# Reading the interface between a nanobody and a bacterial endonuclease

The starting design was a nanobody of 119 residues, and its target was a protein annotated as an endonuclease from Pseudomonadota, possibly a single domain of it. All structures and outcomes here were computed, so they are predictions of binding rather than measurements.

Target sequence: MTAHLTLATALCVLGAALPATAQEIERTYPSPTAFIASTVTVPEGSEIIFLSGQLPDVADTTAAPGTVAAYGDTETQSESTFAKISALLATRDLTMGDVVSMTVYLVAPPGSDRMDFAAMMRAYNRYFGTAEQPNRPSRSTVQVAGLAAPGFLVEIEVTAARAAD

Starting nanobody: QVQLQESGGGLVQAGGSLRLSCAASGITGRVIYAAWYRQTPGKQRERIAIILSDGTTSYVDSVKGRFTISRDDAKNTMYLQMNSLIPEDTAVYYCNLHIVLRENVRDFWGRGTQVTVSS

A model of the two together, with the target as the first chain:
């Protein structure tokens, strides 16, 4: 019986420095037409920007302050709020395509006990999942009893990220 | 159709000043912001100044304190005042509008104006 000794050679691979690949923010969707991402992965070393919740601007300066008439319906308020978010991101050299997480707080409009989800979605769809900006964030949308002042139907909070290098 | 036209570019000595104008026409939708970009050959366009609809401004570090973005809403015109110019400011300058339309958000661009700063 000949015993075979196998010498295991430990190969120390001193890697040539591979060029660093830029890590990208990765998004998964339940379908190509989904409104929102199932997951958004932000790689190590990314800059993360938390935006305070945004509220709509006055749409009608002739209406009494603190009324739905002053801020508009759910679609009008949502459009104003998304425009404000887009503008804030732009001061950081970011776009709506860099939004990784979103929470939408909706109040039922007067005369209803249900938030107007479809109205919010009409505004949202101008900014997300378009040919010009195909990315969608992870998102929750919830009905709340009220926001910081009367007449507000919409508040939107986002987090954005910029991948390193 | 939204159309943008830059003017005021040209040749200027280092240390000099220039004022660029961007006239806009055919605006539909809500303007989210207006901006100035510049591009040198072989490089990507760089946004150097931005003005939001509420009048808030922001600048890249290389132009802070030297350049000022402003607008005249009555004339639908945006401006870039450029002071203390240096040869590194030589580029094609583009104005930009970022607009939400009925179906999407779009960027609109001017054709550009050349700025050349001689030493």

Residues are numbered sequentially along each chain, not by an antibody scheme.

The nanobody sat across helical parts of the target and the adjoining loops. In its first binding loop, CDR1, Ile32 lay against target Ser86, Ala87 and Tyr127, and Tyr33 against target Ala90. In CDR2, Ile50 also met Ala90, while Leu52 covered target Ala87 and Thr91. Framework Arg47 hydrogen-bonded to the backbone of Ala90 and formed a salt bridge with target Asp93.

In CDR3, Val100 rested on target Glu79, Arg126 and Tyr127, and Arg102 and Val105 used their backbones to hydrogen-bond to Arg126. The binder's Asn104 and Arg106 both reached target Glu132.

## Round 1: Glu103Lys

The Glu103Lys variant was predicted to bind far more weakly than the starting design. Glu103, in CDR3, had only grazed target Asn125, Arg126 and Thr130, and the variant could not be placed reliably. A positive charge near Arg126 might be unwelcome, but such light contacts do not establish a cause.

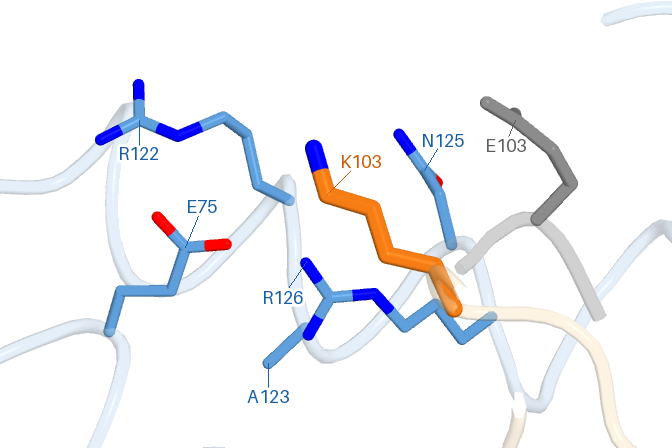
Glu103Lys overlaid on the earlier pose near target Arg122, Asn125 and Arg126, with the old side chain gray, the new one orange and target residues blue. Only one of the repeated predictions is pictured each time, with dashes for its possible hydrogen bonds; the text follows the consensus of the predictions, so the two can differ.

## Round 2: Asn104Phe

The binder bearing Asn104Phe fell far short of the starting design in the predictions. Asn104 had lain against target Thr130 and Glu132, hydrogen-bonding to the latter, and no dependable pose emerged with phenylalanine. A bulky, nonpolar ring probably suits this polar loop poorly.

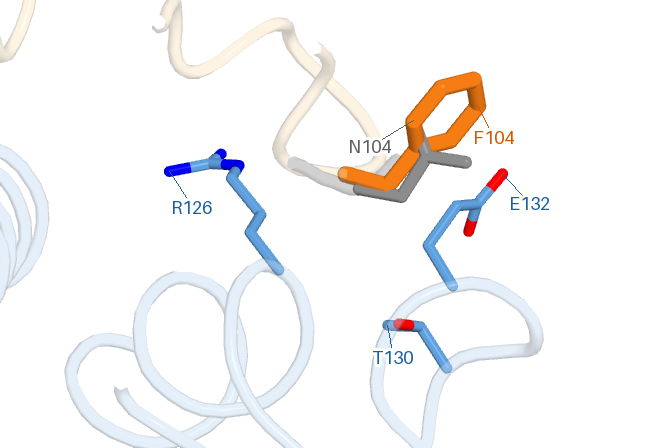
Asn104Phe with target Arg126, Thr130 and Glu132.

## Round 3: Tyr33Arg, Ser58Asp and Asn104Asp

According to the model, Tyr33Arg, Ser58Asp and Asn104Asp together likely weakened binding greatly. The swaps put charges where the binder had met target Ala90, brushed Thr91 and bonded to Glu132, respectively. The variant's position was uncertain, and this round could not separate the three effects.

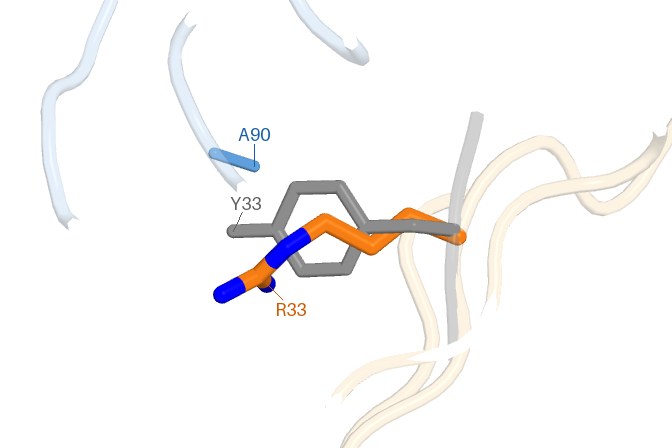
Tyr33Arg overlaid on the earlier pose beside target Ala90.

## Round 4: Leu52Glu

For Leu52Glu, predicted affinity was far lower than at the start. Leucine had covered target Ala87 and Thr91, whose methyl groups suit a greasy partner, and glutamate yielded no convincing complex. Burying a carboxylate there would likely strip away its water without supplying an opposite charge.

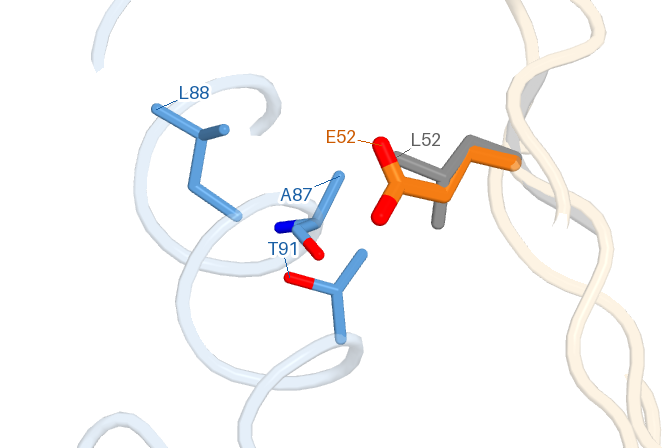
Leu52Glu overlaid on the earlier pose near target Ala87, Leu88 and Thr91.

## Round 5: Arg30Gln

Against the starting design, the Arg30Gln variant was probably a much weaker binder. Arg30, in CDR1, had only skirted target Glu79, Ser80 and Ala83, yet the model could not settle on a pose without it. Its charge may have attracted Glu79 from a distance, although no salt bridge was seen.

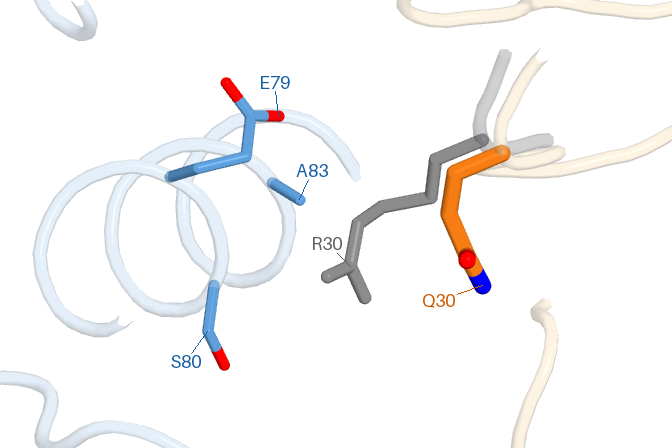
Arg30Gln with target Glu79, Ser80 and Ala83.

## Round 6: Asn104Asp

The binder bearing Asn104Asp alone performed much like the starting design in the model, and the swap was not kept. Aspartate stayed against target Thr130 but lost the contact and hydrogen bond with Glu132. That bond therefore seemed dispensable when the side chain remained small and polar. The loss in round 3 probably involved the other swaps.

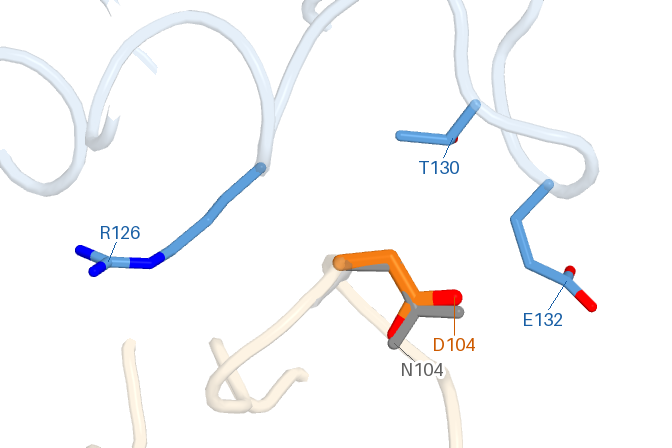
Asn104Asp with target Arg126, Thr130 and Glu132.

## Round 7: Val105Trp

The model suggested that Val105Trp sharply diminished binding. Valine had nestled against target Tyr127 while its backbone bonded to that of Arg126, and the tryptophan variant had no trustworthy pose. Backbone pairing needs the chains to come close, which so large a ring may have prevented.

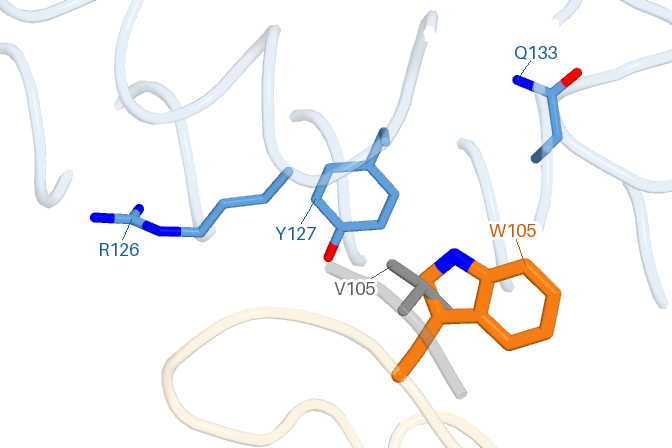
Val105Trp with target Arg126, Tyr127 and Gln133.

## Round 8: Tyr33Phe, Ile50Val and Asn104Leu

With Tyr33Phe, Ile50Val and Asn104Leu, expected affinity dropped far below that of the start. The first two trimmed side chains touching target Ala90, and the third removed a polar partner of target Glu132. The binder could not be positioned with confidence, and any of the three might have contributed.

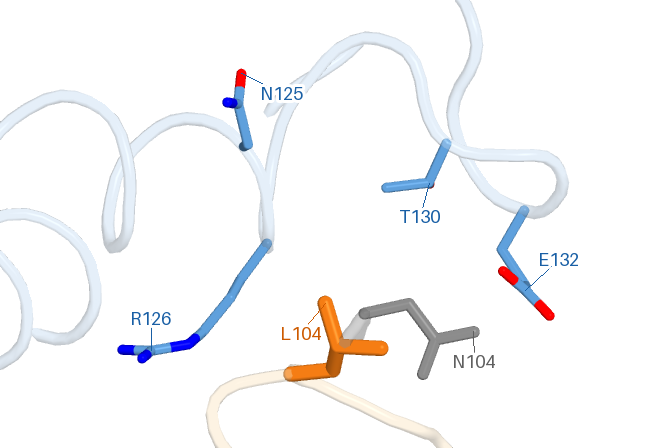
Asn104Leu overlaid on the earlier pose near target Asn125, Arg126, Thr130 and Glu132.

## Round 9: Leu101Asn

The Leu101Asn variant was probably a stronger binder than the starting design, and it became the best design so far. This CDR3 residue made only glancing contact with target Arg126 before and after, so the contacts do not explain the gain. Asparagine may better suit the loop's shape or its exposure to water.

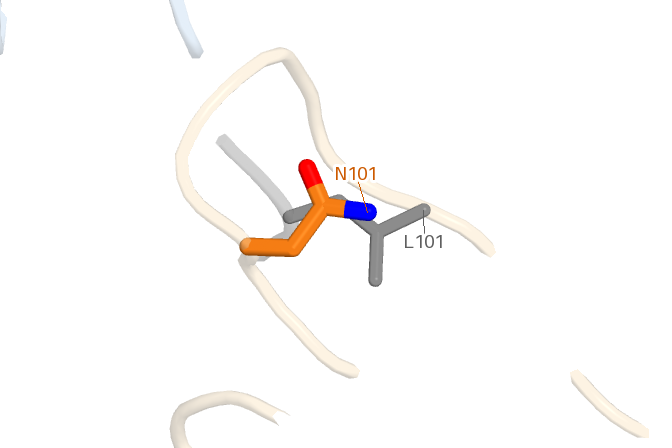
Leu101Asn, with no target residue close enough to be drawn.

## Round 10: Tyr33Asp, Ser58Phe and Arg106Ala

The binder bearing Tyr33Asp, Ser58Phe and Arg106Ala was predicted to trail the best design so far by a wide margin. It put an acid by target Ala90 and a large ring by Thr91, and removed the arginine that had formed a salt bridge with Glu132. No reliable pose emerged, and no single swap could be blamed.

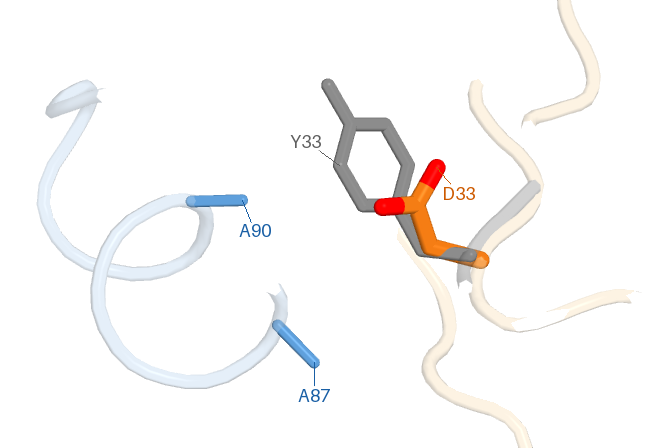
Tyr33Asp overlaid on the earlier pose near target Ala87 and Ala90.

## Round 11: Asn104Val

By the model's account, Asn104Val likely reduced binding relative to the best design so far. Valine lay against target Thr130 and Glu132 but could not keep asparagine's hydrogen bond, and the binder's Arg30 lost touch with target Ser80. Since aspartate had been tolerated without that bond, valine's greasy, branched side chain was the likelier problem.

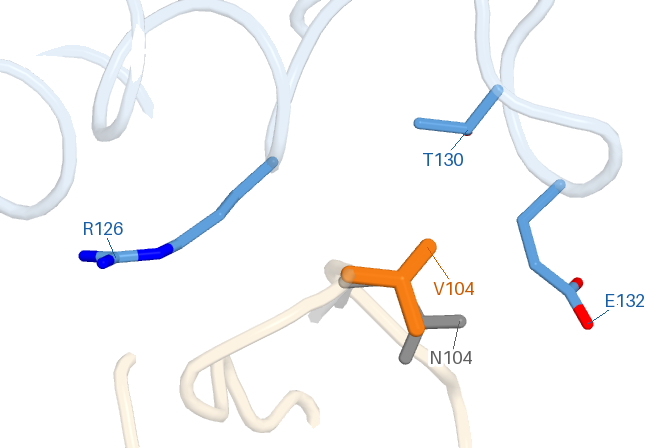
Asn104Val with target Arg126, Thr130 and Glu132.

## Round 12: Ser58Gln, Arg102Asn and Val105Ala

For Ser58Gln, Arg102Asn and Val105Ala together, predicted affinity was higher than for the best design so far, and all three joined Asn101. Gln58 still met target Thr91, and Asn102 kept the backbone hydrogen bond to target Arg126. Ala105 stayed against target Tyr127 and regained the backbone pairing with Arg126, which the preceding design had lacked. The binder's Arg30 lost its contact with target Ser80.

A smaller residue at 105 may have let the backbones approach, and removing Arg102 may have eased repulsion from Arg126, but neither swap was tested alone.

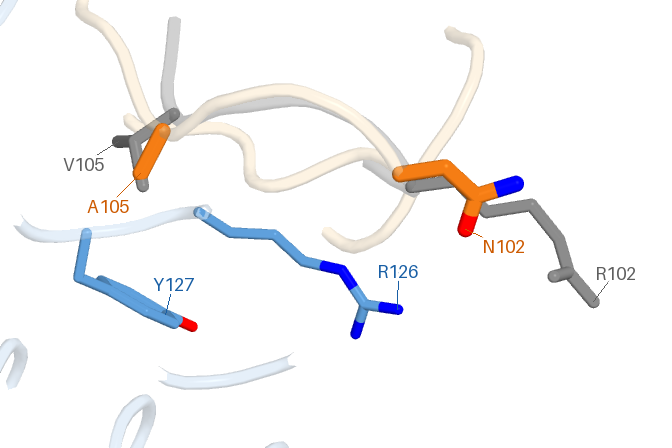
Val105Ala and Arg102Asn with target Arg126 and Tyr127.

## Round 13: Asn101Arg

Compared with the best design so far, the Asn101Arg variant was probably a far weaker binder. Asn101 had scarcely reached target Arg126, and arginine left the pose unresolved. Charge repulsion or a disturbed loop is possible, but the contacts offer little explanation.

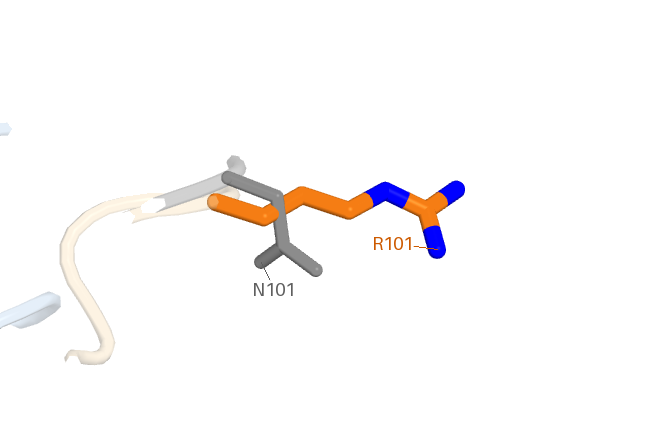
Asn101Arg overlaid on the earlier pose, with no target residue close enough to be drawn.

## Round 14: Glu103Lys

The binder bearing Glu103Lys roughly matched the best design so far in the predictions, and the swap was not kept. Lysine brushed target Asn125, Arg126 and Thr130 just as glutamate had, while the binder's Asn104 lost contact with Thr130.

The contrast with round 1 suggests that the surrounding sequence mattered. With neighbouring Arg102 gone, the loop may have had more tolerance for a positive charge.

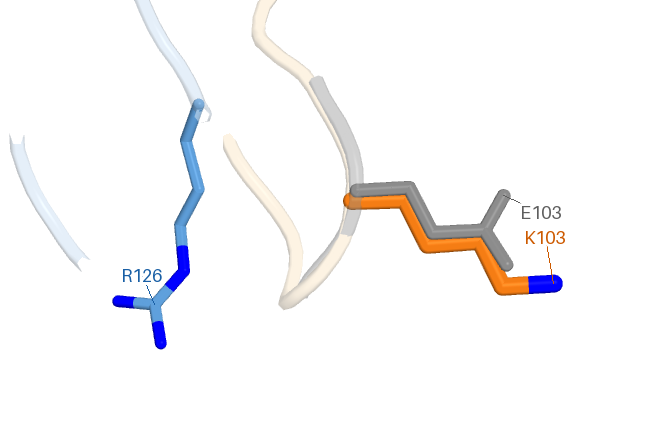
Glu103Lys with target Arg126.

## Round 15: Arg30Gln, Tyr33Ala and Ala105Val

The model indicated that Arg30Gln, Tyr33Ala and Ala105Val together likely cost a great deal of binding. They removed the charge near target Glu79 and the ring on Ala90, and restored bulk beside Tyr127. No credible pose was found. Arg30Gln had fared badly alone in round 5, but its share here was unknown.

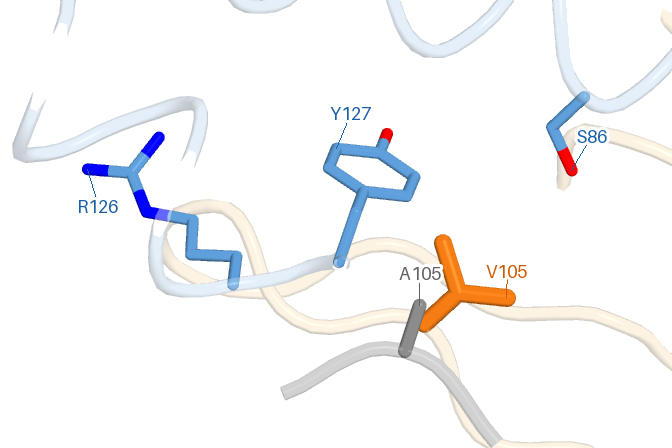
Ala105Val overlaid on the earlier pose near target Ser86, Arg126 and Tyr127.

## Round 16: Ile50Leu

For Ile50Leu, computed affinity exceeded that of the best design so far, and the swap was carried forward. Isoleucine had touched target Ala90, whereas leucine reached both Ala90 and Thr91. The binder's Gln58 also gained a hydrogen bond to the backbone of Thr91. Moving the branch one carbon outward apparently let a side chain of the same size fit the helix better.

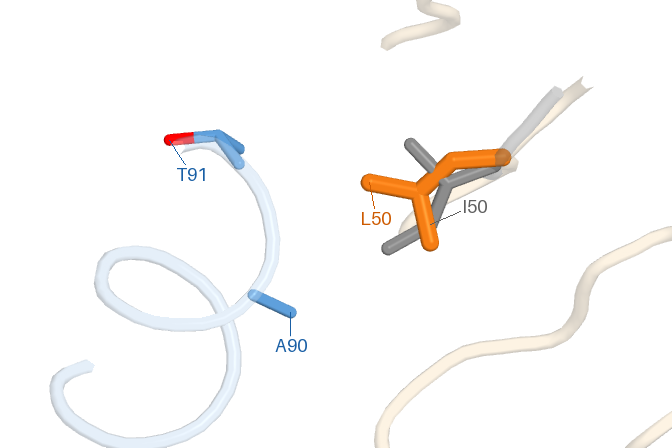
Ile50Leu with target Ala90 and Thr91.

## Round 17: Arg106Leu

The Arg106Leu variant was predicted to bind far more weakly than the best design so far. Leucine still lay against target Glu132, but the binder's Asn104 stopped packing against that residue. Although Arg106 no longer formed a salt bridge in the preceding design, its charge probably still complemented the glutamate in a way leucine could not.

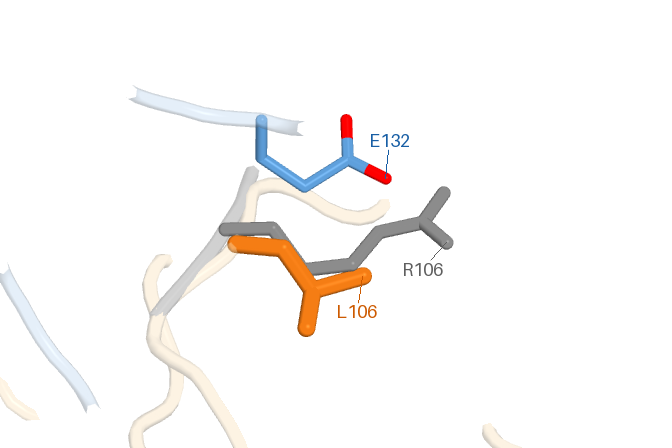
Arg106Leu with target Glu132.

## What this target wants from a binder

The best design overall came from round 16. It carried Ile50Leu, Ser58Gln, Leu101Asn, Arg102Asn and Val105Ala, had a confidently modelled interface, and was predicted to bind far better than the start.

Final nanobody: QVQLQESGGGLVQAGGSLRLSCAASGITGRVIYAAWYRQTPGKQRERIALILSDGTTQYVDSVKGRFTISRDDAKNTMYLQMNSLIPEDTAVYYCNLHIVNNENARDFWGRGTQVTVSS

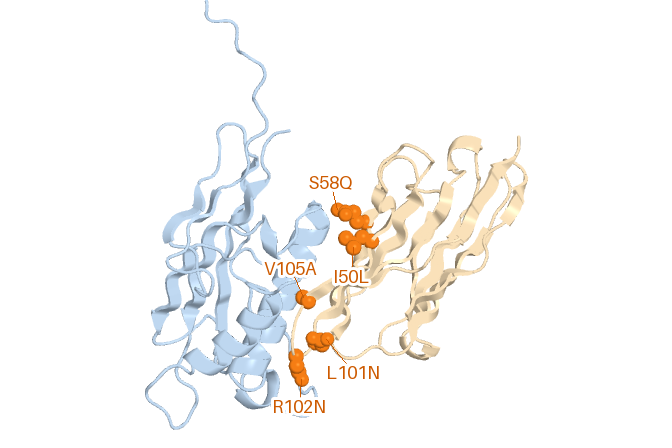
The final complex, with the target pale blue, the binder pale orange and the side chains changed from the start as orange spheres.

Against the target's helical surface at Ala87, Ala90 and Thr91, the predictions favor nonpolar packing from binder Leu50 and Leu52, with Arg47 and Gln58 bonding to the target backbone. Tyr33 belongs to this patch too, although it was only ever changed alongside other residues. Binder Ile32 and Val100, both on target Tyr127, were never varied.

Around target Arg126, the predictions favor backbone hydrogen bonds from binder positions 102 and 105, with a compact side chain at 105 and asparagine at 101. Beside target Glu132, they favor a small polar residue at 104 and arginine at 106. They also favor keeping binder Arg30 near target Glu79 and Ala83.

The predicted liabilities were an acid at binder position 52, arginine at 101, tryptophan at 105, greasy replacements at 104 or 106, and glutamine at 30. The tolerance for lysine at 103 appeared to depend on the rest of the design.